Student: The target is the exodeoxyribonuclease 7 small subunit from Lactobacillales: MVKKEKKFEEAMSELEQIVQQLERGDVPLDEAIAKFQEGMALSQYCNETLTKAEETVSKMIVVKED

The starting antibody Fv, numbered sequentially along each chain, is: VH: EVQLVQSGAEVKKPGASVKVSCKASGYTFTSYMMHWVRQAPGQGLEWIGGIFTKYDIAFYRRKFQGRVTMTADTSTSTVYMELSSLRSEDTAVYYCARPVSSFFQGFAYWGQGTLVTVSS VL: DVQVTQSPSSLSASVGDRVTITCRSSQSITDKLGITSLSWYLHKPGKAPQLLIYEPSKRASGVPDRFSGSGSGTDFTLTISSLQPEDFATYYCQQTLGVYSTFGQGTKVEIK

Backbone model:
Amino acid sequence: MVKKEKKFEEAMSELEQIVQQLERGDVPLDEAIAKFQEGMALSQYCNETLTKAEETVSKMIVVKED
Amino acid sequence: EVQLVQSGAEVKKPGASVKVSCKASGYTFTSYMMHWVRQAPGQGLEWIGGIFTKYDIAFYRRKFQGRVTMTADTSTSTVYMELSSLRSEDTAVYYCARPVSSFFQGFAYWGQGTLVTVSS
Amino acid sequence: DVQVTQSPSSLSASVGDRVTITCRSSQSITDKLGITSLSWYLHKPGKAPQLLIYEPSKRASGVPDRFSGSGSGTDFTLTISSLQPEDFATYYCQQTLGVYSTFGQGTKVEIK
Repeated sequence: MVKKEKKFEEAMSELEQIVQQLERGDVPLDEAIAKFQEGMALSQYCNETLTKAEETVSKMIVVKED
Repeated sequence: EVQLVQSGAEVKKPGASVKVSCKASGYTFTSYMMHWVRQAPGQGLEWIGGIFTKYDIAFYRRKFQGRVTMTADTSTSTVYMELSSLRSEDTAVYYCARPVSSFFQGFAYWGQGTLVTVSS
Repeated sequence: DVQVTQSPSSLSASVGDRVTITCRSSQSITDKLGITSLSWYLHKPGKAPQLLIYEPSKRASGVPDRFSGSGSGTDFTLTISSLQPEDFATYYCQQTLGVYSTFGQGTKVEIK
């Protein structure tokens, strides 16, 4: 649990840094494409992690109401 | 020279787990994803998943979700794939592979393959 | 899940023949950057697969120019302009959309 939460926070932090680098526009085109691809993969990881958390919470609510 | 060297063949019983290693050399390990592909006898190539070595974050094909774990050890430039709850249909040659460019392009470099045999 | 289907499943050909293999995806595989990740491999028993073509038309390093790839959207083609003895093998297409990938079922090219 703690290790998974730390990995999610690290992925979010790295994603934020990638976005800032791309917004400044000082990255060469080759590096910009690779950074976009890195950011999309991190975003996918974060989204999948949040989806699993939502499913877990929904399951706990159903059990609690029962 | 880019090289991917895998661990040796394994024989397992149904219900066991197997952990295959892939040691990389000749390039910057953390700049590329590593992928795992298998081929069962008489079957085609099947993508299992890929790992973002820089972050130790993996993505798995849905059919393997819950049974596969991929990890990266940057200190030894080694990726591991562990497959649990083995069945006879998991008998296959398992390959690690690296893309041409960083993440998702065609797999230009392949390990030599690791035969995993699951038999009663 | 994106599916890719190869056609034909097998074919017989002679040295010197022009060979065409097709790959069709169940949906467009062009990402938001306009990049299409479709690759072709040659595979022989007892050997690791060999990358031939990636980004539908880019030839991998060391691959002879008799191999060419084309296509966009959902329809992709591998062409071997003049088949050589070393080209008898099984060929696979591969798509990647997002972080997930799938292979086609394969096309076996046999000597006539």

Tutor: All the structures and outcomes here are model predictions, untested by experiment.

Student: The first candidate is heavy Y55H. In CDR-H2, Y55 lies against target E14, E38 and L42 and hydrogen-bonds to E38. For binding, is this an improvement or a regression?

Tutor: Neither; it is predicted to perform on par, so the start remains the baseline. H55 keeps the hydrogen bond and still meets E14 and L42, though it no longer packs against E38, and heavy F52 loses contact with target L42. A smaller ring seems adequate if it can still donate that bond.

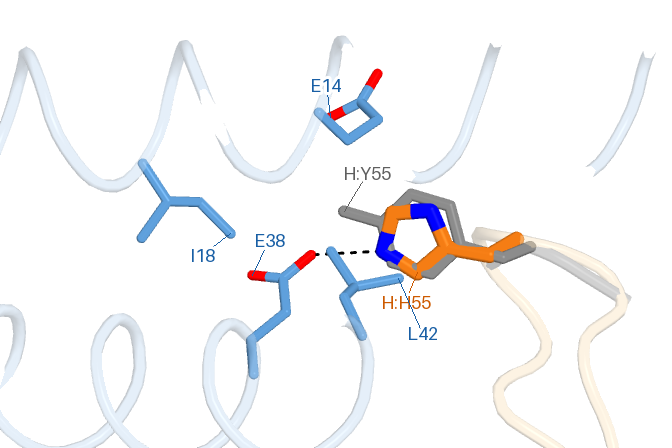
Heavy Y55H, with the old side chain gray, the new one orange, and target E14, I18, E38 and L42 blue. Throughout, dashed lines are the polar contacts of just the one model drawn; the text follows the consensus of the predictions, so the two can differ.

Student: Heavy I57, in the same loop, rests against target K7 and Y45. Would I57L compromise the binder's hold?

Tutor: Yes, the predicted hold weakens. The variant cannot be placed reliably, so its contacts are unknown. Leucine matches isoleucine in size but branches differently, which suggests that shape matters here.

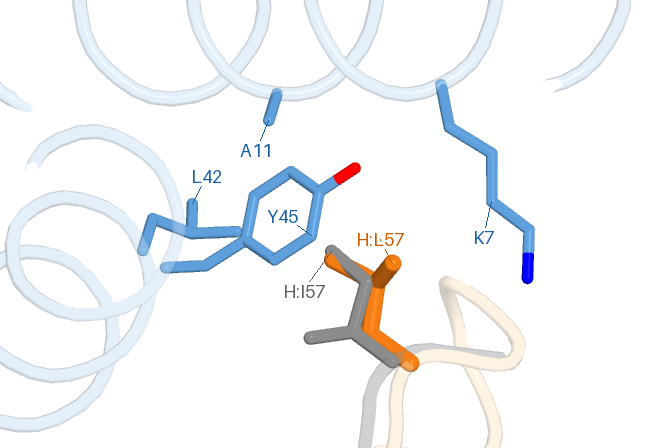
Heavy I57L beside target K7, A11, L42 and Y45.

Student: Heavy F104 in CDR-H3 sits against target Q37. True or false: F104L would cost some binding.

Tutor: False; predicted binding is retained, and the baseline stays. L104 only grazes Q37, and heavy F52 again loses target L42. The full aromatic contact appears dispensable in this design.

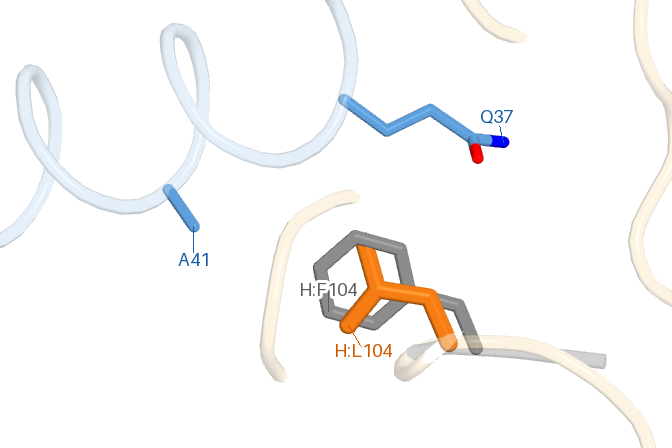
Heavy F104L with target Q37 and A41.

Student: Light L33 in CDR-L1 covers target F36 and M40. Is L33G a step forward or back?

Tutor: Neither; it is modelled as about equal and is not kept. G33 just brushes F36. Since the whole side chain can go, this hydrophobic contact probably contributes little.

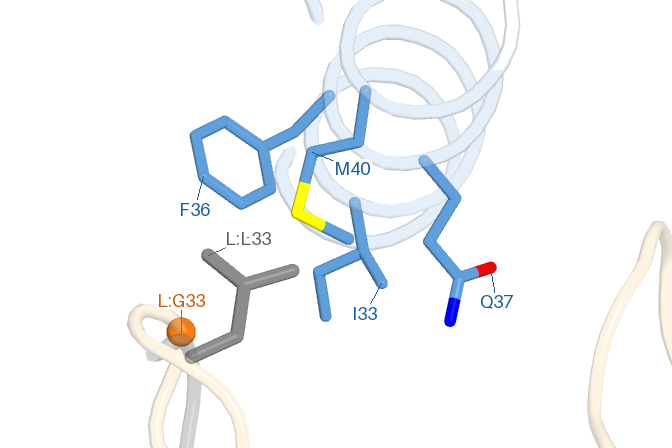
Light L33G near target I33, F36, Q37 and M40.

Student: Back at heavy I57, which meets target K7 and Y45, would I57V loosen the hold?

Tutor: Yes, it is expected to. No dependable pose emerges, but valine keeps isoleucine's branching while losing a carbon, so it may fall short of those target side chains.

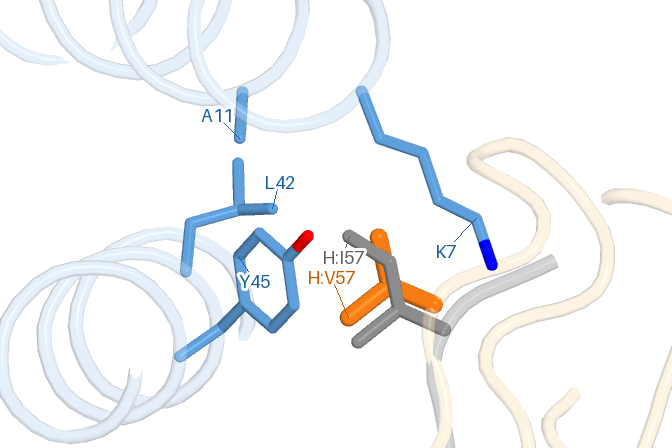
Heavy I57V among target K7, A11, L42 and Y45.

Student: Heavy F59 in CDR-H2 lies along target Q44 and Y45. True or false: F59V would sacrifice binding.

Tutor: True, computed binding drops. The new arrangement is uncertain, though a small, branched valine presumably cannot cover the stretch of helix that a broad ring does.

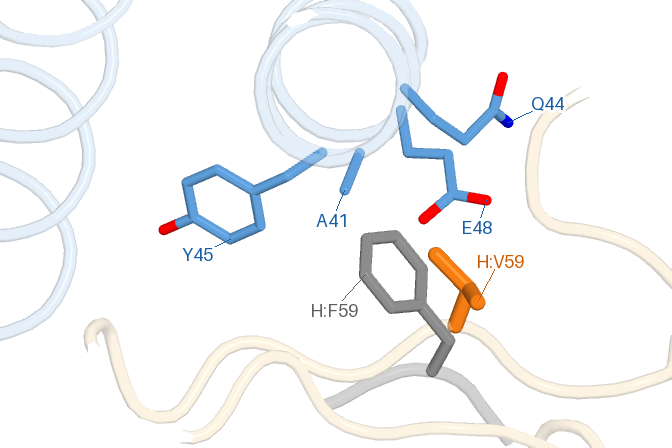
Heavy F59V with target A41, Q44, Y45 and E48.

Student: Heavy Y55G removes the side chain that touches target E14 and L42 and hydrogen-bonds to E38. Improvement or regression?

Tutor: A predicted regression, with no trustworthy structure to inspect. Glycine offers neither a ring nor a side-chain donor, and it may also make the loop floppier.

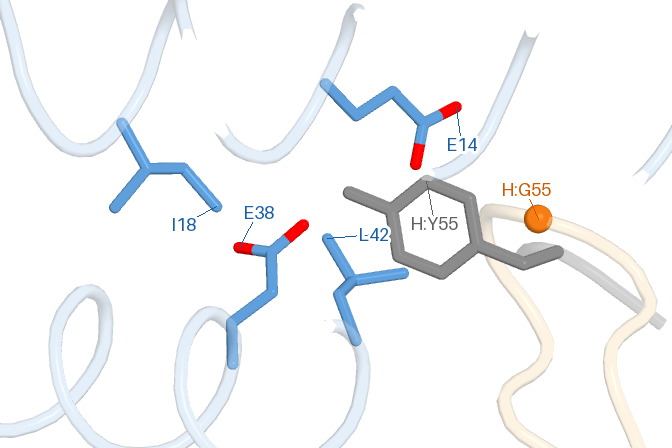
Heavy Y55G beside target E14, I18, E38 and L42.

Student: Heavy Y55F keeps the ring that meets target E14, E38 and L42, without the hydroxyl that bonds to E38. Would that compromise the hold?

Tutor: Yes, according to the prediction, which leaves the pose unresolved. Histidine is tolerated here while phenylalanine and glycine are not, so the likely requirement is a hydrogen-bond donor for the E38 carboxylate.

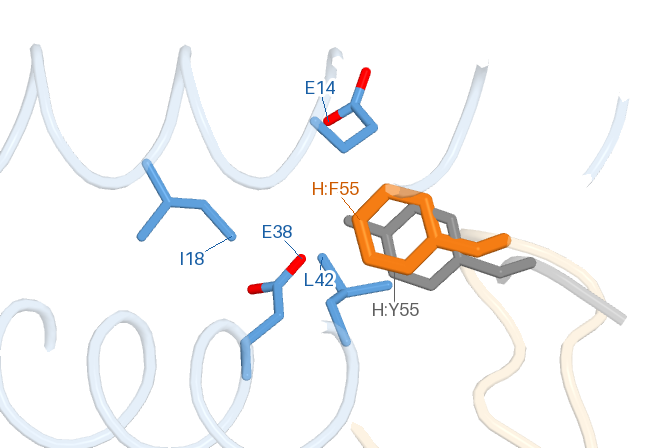
Heavy Y55F with target E14, I18, E38 and L42.

Student: Heavy F103 in CDR-H3 leans on target Q37 and E38. True or false: F103I would give up some binding.

Tutor: False; modelled binding holds steady, leaving the baseline unchanged. I103 keeps Q37 but lets go of E38, and heavy F52 loses target L42. A smaller hydrophobic group against Q37 apparently suffices.

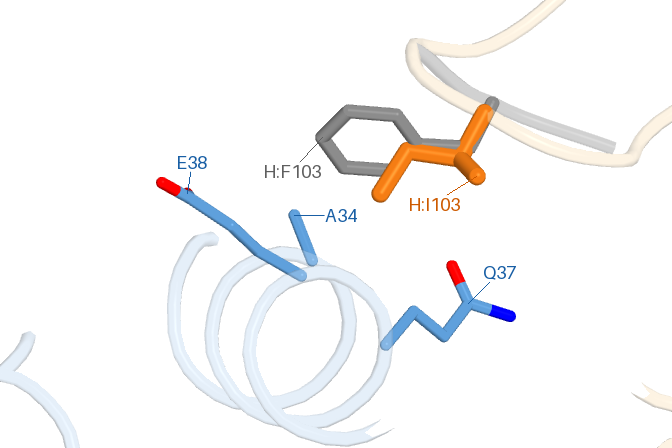
Heavy F103I near target A34, Q37 and E38.

Student: Heavy I57Q puts an amide where isoleucine contacts target K7 and Y45. Is it better or worse than the baseline?

Tutor: Worse in predicted binding, and its placement is unclear. A polar group probably suits the tyrosine ring and the lysine's carbon chain poorly. With leucine and valine also behind, the site seems to want isoleucine's particular length and shape.

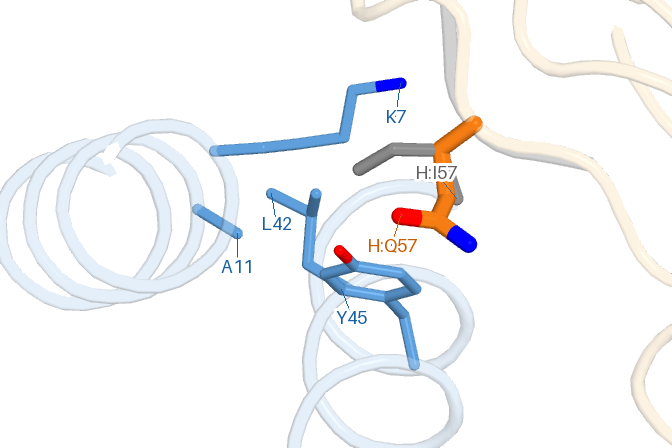
Heavy I57Q laid onto the earlier design's pose, with target K7, A11, L42 and Y45.

Student: Light Y100 in CDR-L3 hydrogen-bonds to target E48. Would Y100M weaken the grip?

Tutor: Yes, a weaker grip is expected. There is no reliable view of the new contacts, but methionine has no side-chain donor for E48, which could explain the loss.

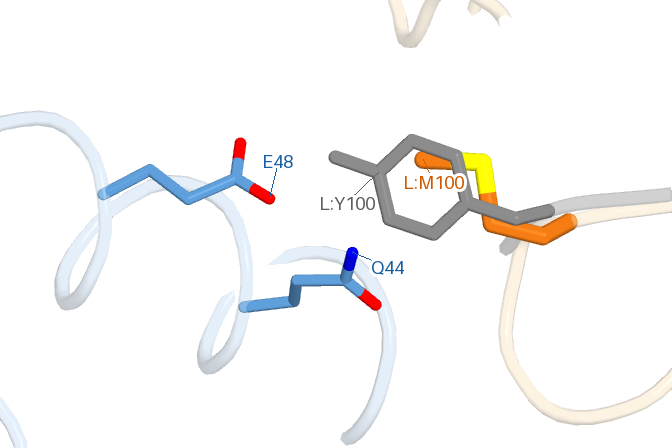
Light Y100M beside target Q44 and E48.

Student: True or false: light Y100P, replacing that same partner of target E48, would cost binding.

Tutor: True, binding is predicted to fall. The geometry remains uncertain; proline cannot supply the hydrogen bond, and its constrained backbone might also distort the loop.

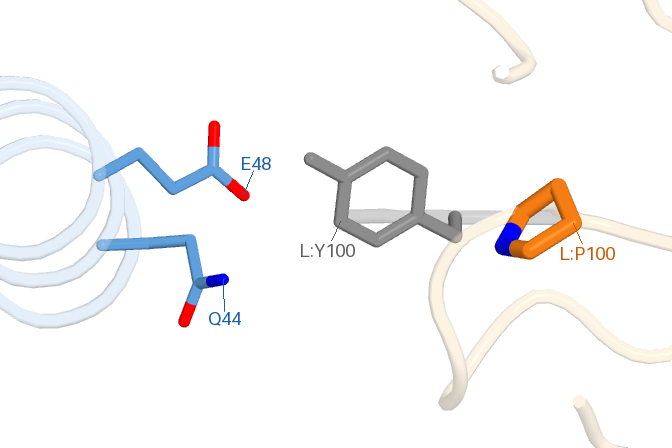
Light Y100P laid onto the earlier design's pose, with target Q44 and E48.

Student: Heavy K54 in CDR-H2 forms a salt bridge with target E38 but also sits near the like charge of target K35. Is K54Q an improvement or a regression?

Tutor: A regression in the model, which settles on no clear pose. Neutral glutamine would remove both the attraction and the repulsion, so the salt bridge seems to matter more.

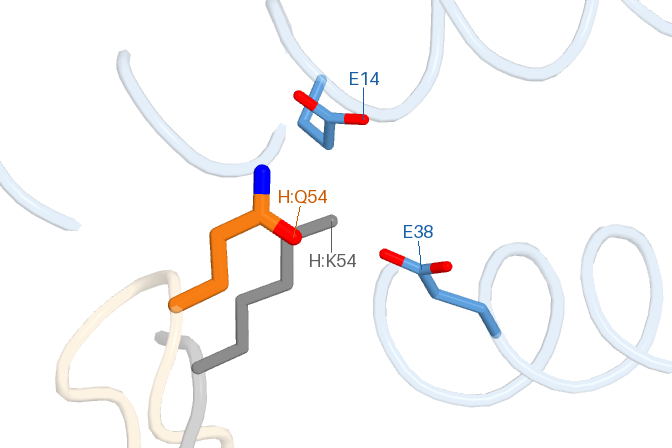
Heavy K54Q with target E14 and E38.

Student: Light Y100K swaps the tyrosine bonded to target E48 for a positive side chain. Would the hold suffer?

Tutor: Yes, it is predicted to suffer. Lysine could pair with glutamate in principle, but no convincing structure supports that here. Taken with methionine and proline, this suggests a need for a donor held in place by a rigid ring.

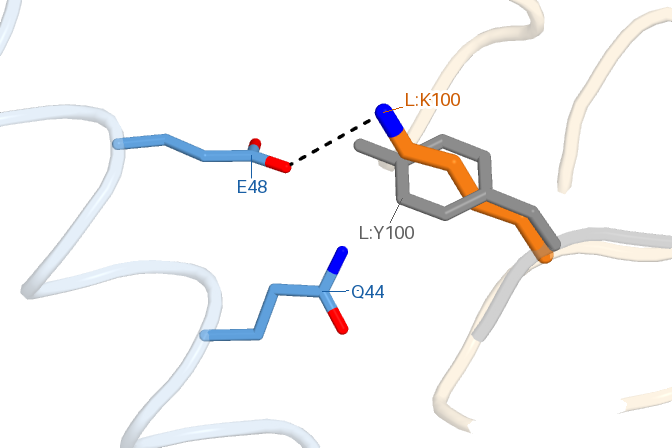
Light Y100K near target Q44 and E48.

Student: Light S37 in CDR-L1 has no consistent contact with the target. True or false: S37F would cost binding.

Tutor: False; it gains predicted binding and becomes the new baseline. Light F37 only skims target Q37, but heavy F104 now packs against target M40. The benefit may be indirect, with the added bulk supporting CDR-H3 against the helix.

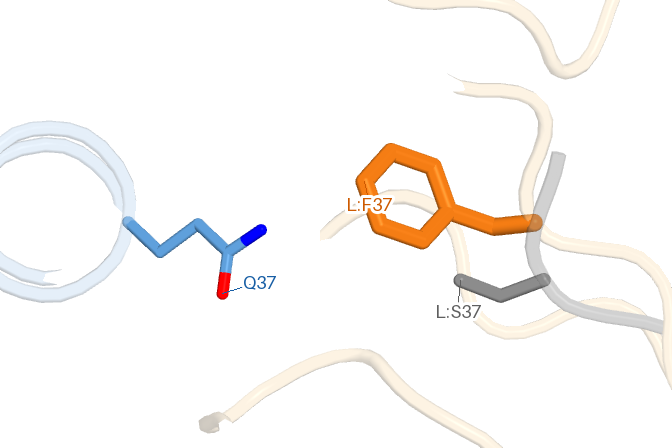
Light S37F beside target Q37.

Student: With light S37F carried forward, the next candidate is heavy F52L. In CDR-H2, F52 contacts target E38, A41 and L42. Improvement or regression?

Tutor: A large predicted improvement, so this edit joins the baseline. L52 packs against A41 alone, and the contacts by themselves don't explain the gain. Perhaps the ring crowds the helix, while leucine lets the surrounding loops seat better.

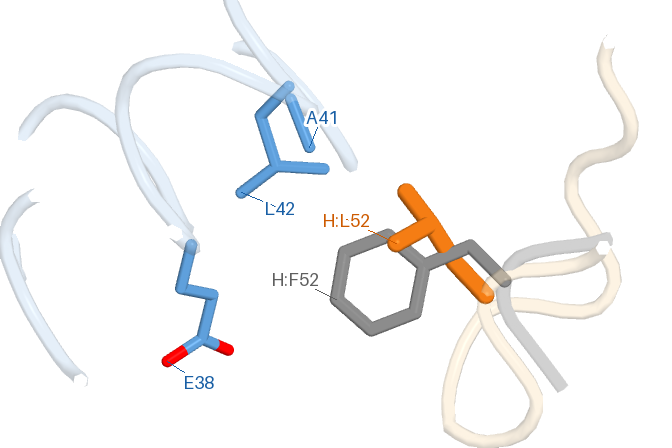
Heavy F52L with target E38, A41 and L42.

Student: Heavy S102 in CDR-H3 makes glancing contact with target A34. Would S102Y compromise this baseline's hold?

Tutor: Unlikely; the computed hold stays about the same, and the edit is left out. Y102 does settle against A34, but that small patch may repay little more than the cost of immobilizing a large side chain.

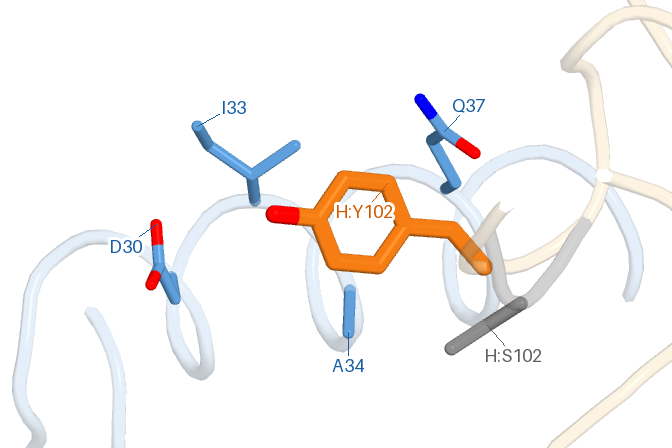
Heavy S102Y among target D30, I33, A34 and Q37.

Student: In this baseline, heavy Y55 still meets target E14, E38 and L42 and hydrogen-bonds to E38. True or false: Y55F would cost binding now that light S37F and heavy F52L are present.

Tutor: True, and the predicted loss is large, so Y55 stays. The binder shifts, putting F55 against target E16. Heavy K54 loses its salt bridge to target E38, heavy I57 leaves target K7, and light I35 leaves target I33. The hydroxyl plausibly helps fix the position of the whole interface.

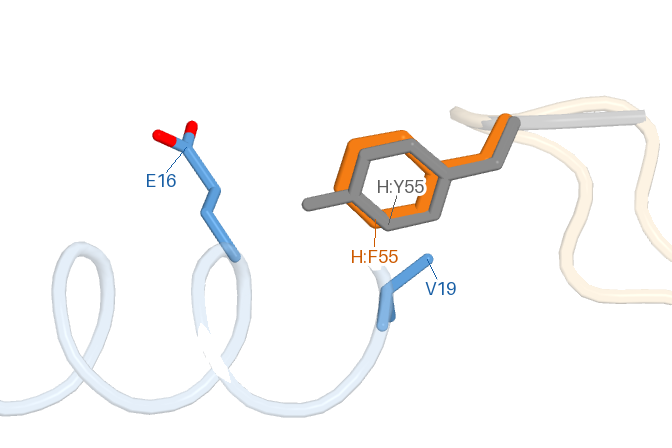
Heavy Y55F with target E16 and V19, the old binder laid onto the new pose.

Student: Which design is best overall?

Tutor: The one carrying light S37F and heavy F52L. It is predicted to bind far better than the start, with moderate confidence in its modelled interface: VH: EVQLVQSGAEVKKPGASVKVSCKASGYTFTSYMMHWVRQAPGQGLEWIGGILTKYDIAFYRRKFQGRVTMTADTSTSTVYMELSSLRSEDTAVYYCARPVSSFFQGFAYWGQGTLVTVSS VL: DVQVTQSPSSLSASVGDRVTITCRSSQSITDKLGITFLSWYLHKPGKAPQLLIYEPSKRASGVPDRFSGSGSGTDFTLTISSLQPEDFATYYCQQTLGVYSTFGQGTKVEIK

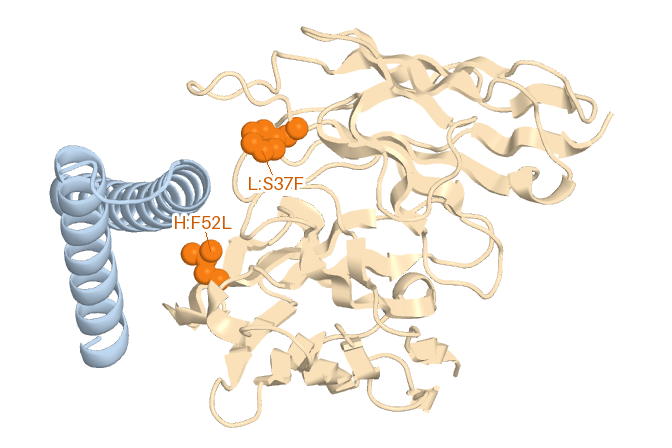
The final complex, with the target pale blue, the binder pale orange, and the side chains changed by light S37F and heavy F52L as orange spheres.

Student: What does this target want from a binder?

Tutor: The predictions favor polar anchors on the target's helical glutamates. Target E38 takes a salt bridge from heavy K54 and a hydrogen bond from heavy Y55, for which histidine can stand in on the starting design. Target E48 takes a hydrogen bond from light Y100.

Between those anchors, they favor closely fitted hydrophobic side chains: isoleucine at heavy 57 against target K7 and Y45, a broad ring at heavy 59 along target Q44 and Y45, and leucine over phenylalanine at heavy 52, facing target A41. Phenylalanine at light 37 helps too, possibly by supporting CDR-H3. Heavy 102, 103 and 104 and light 33 look more forgiving, each on the evidence of a single edit.

They disfavor removing the donor at heavy 55, neutralizing heavy 54, reshaping heavy 57, shrinking heavy 59, or trading light Y100 for a flexible chain or proline. Extra contact alone does not promise better predicted binding; the fit and chemistry of each side chain seem to count for more.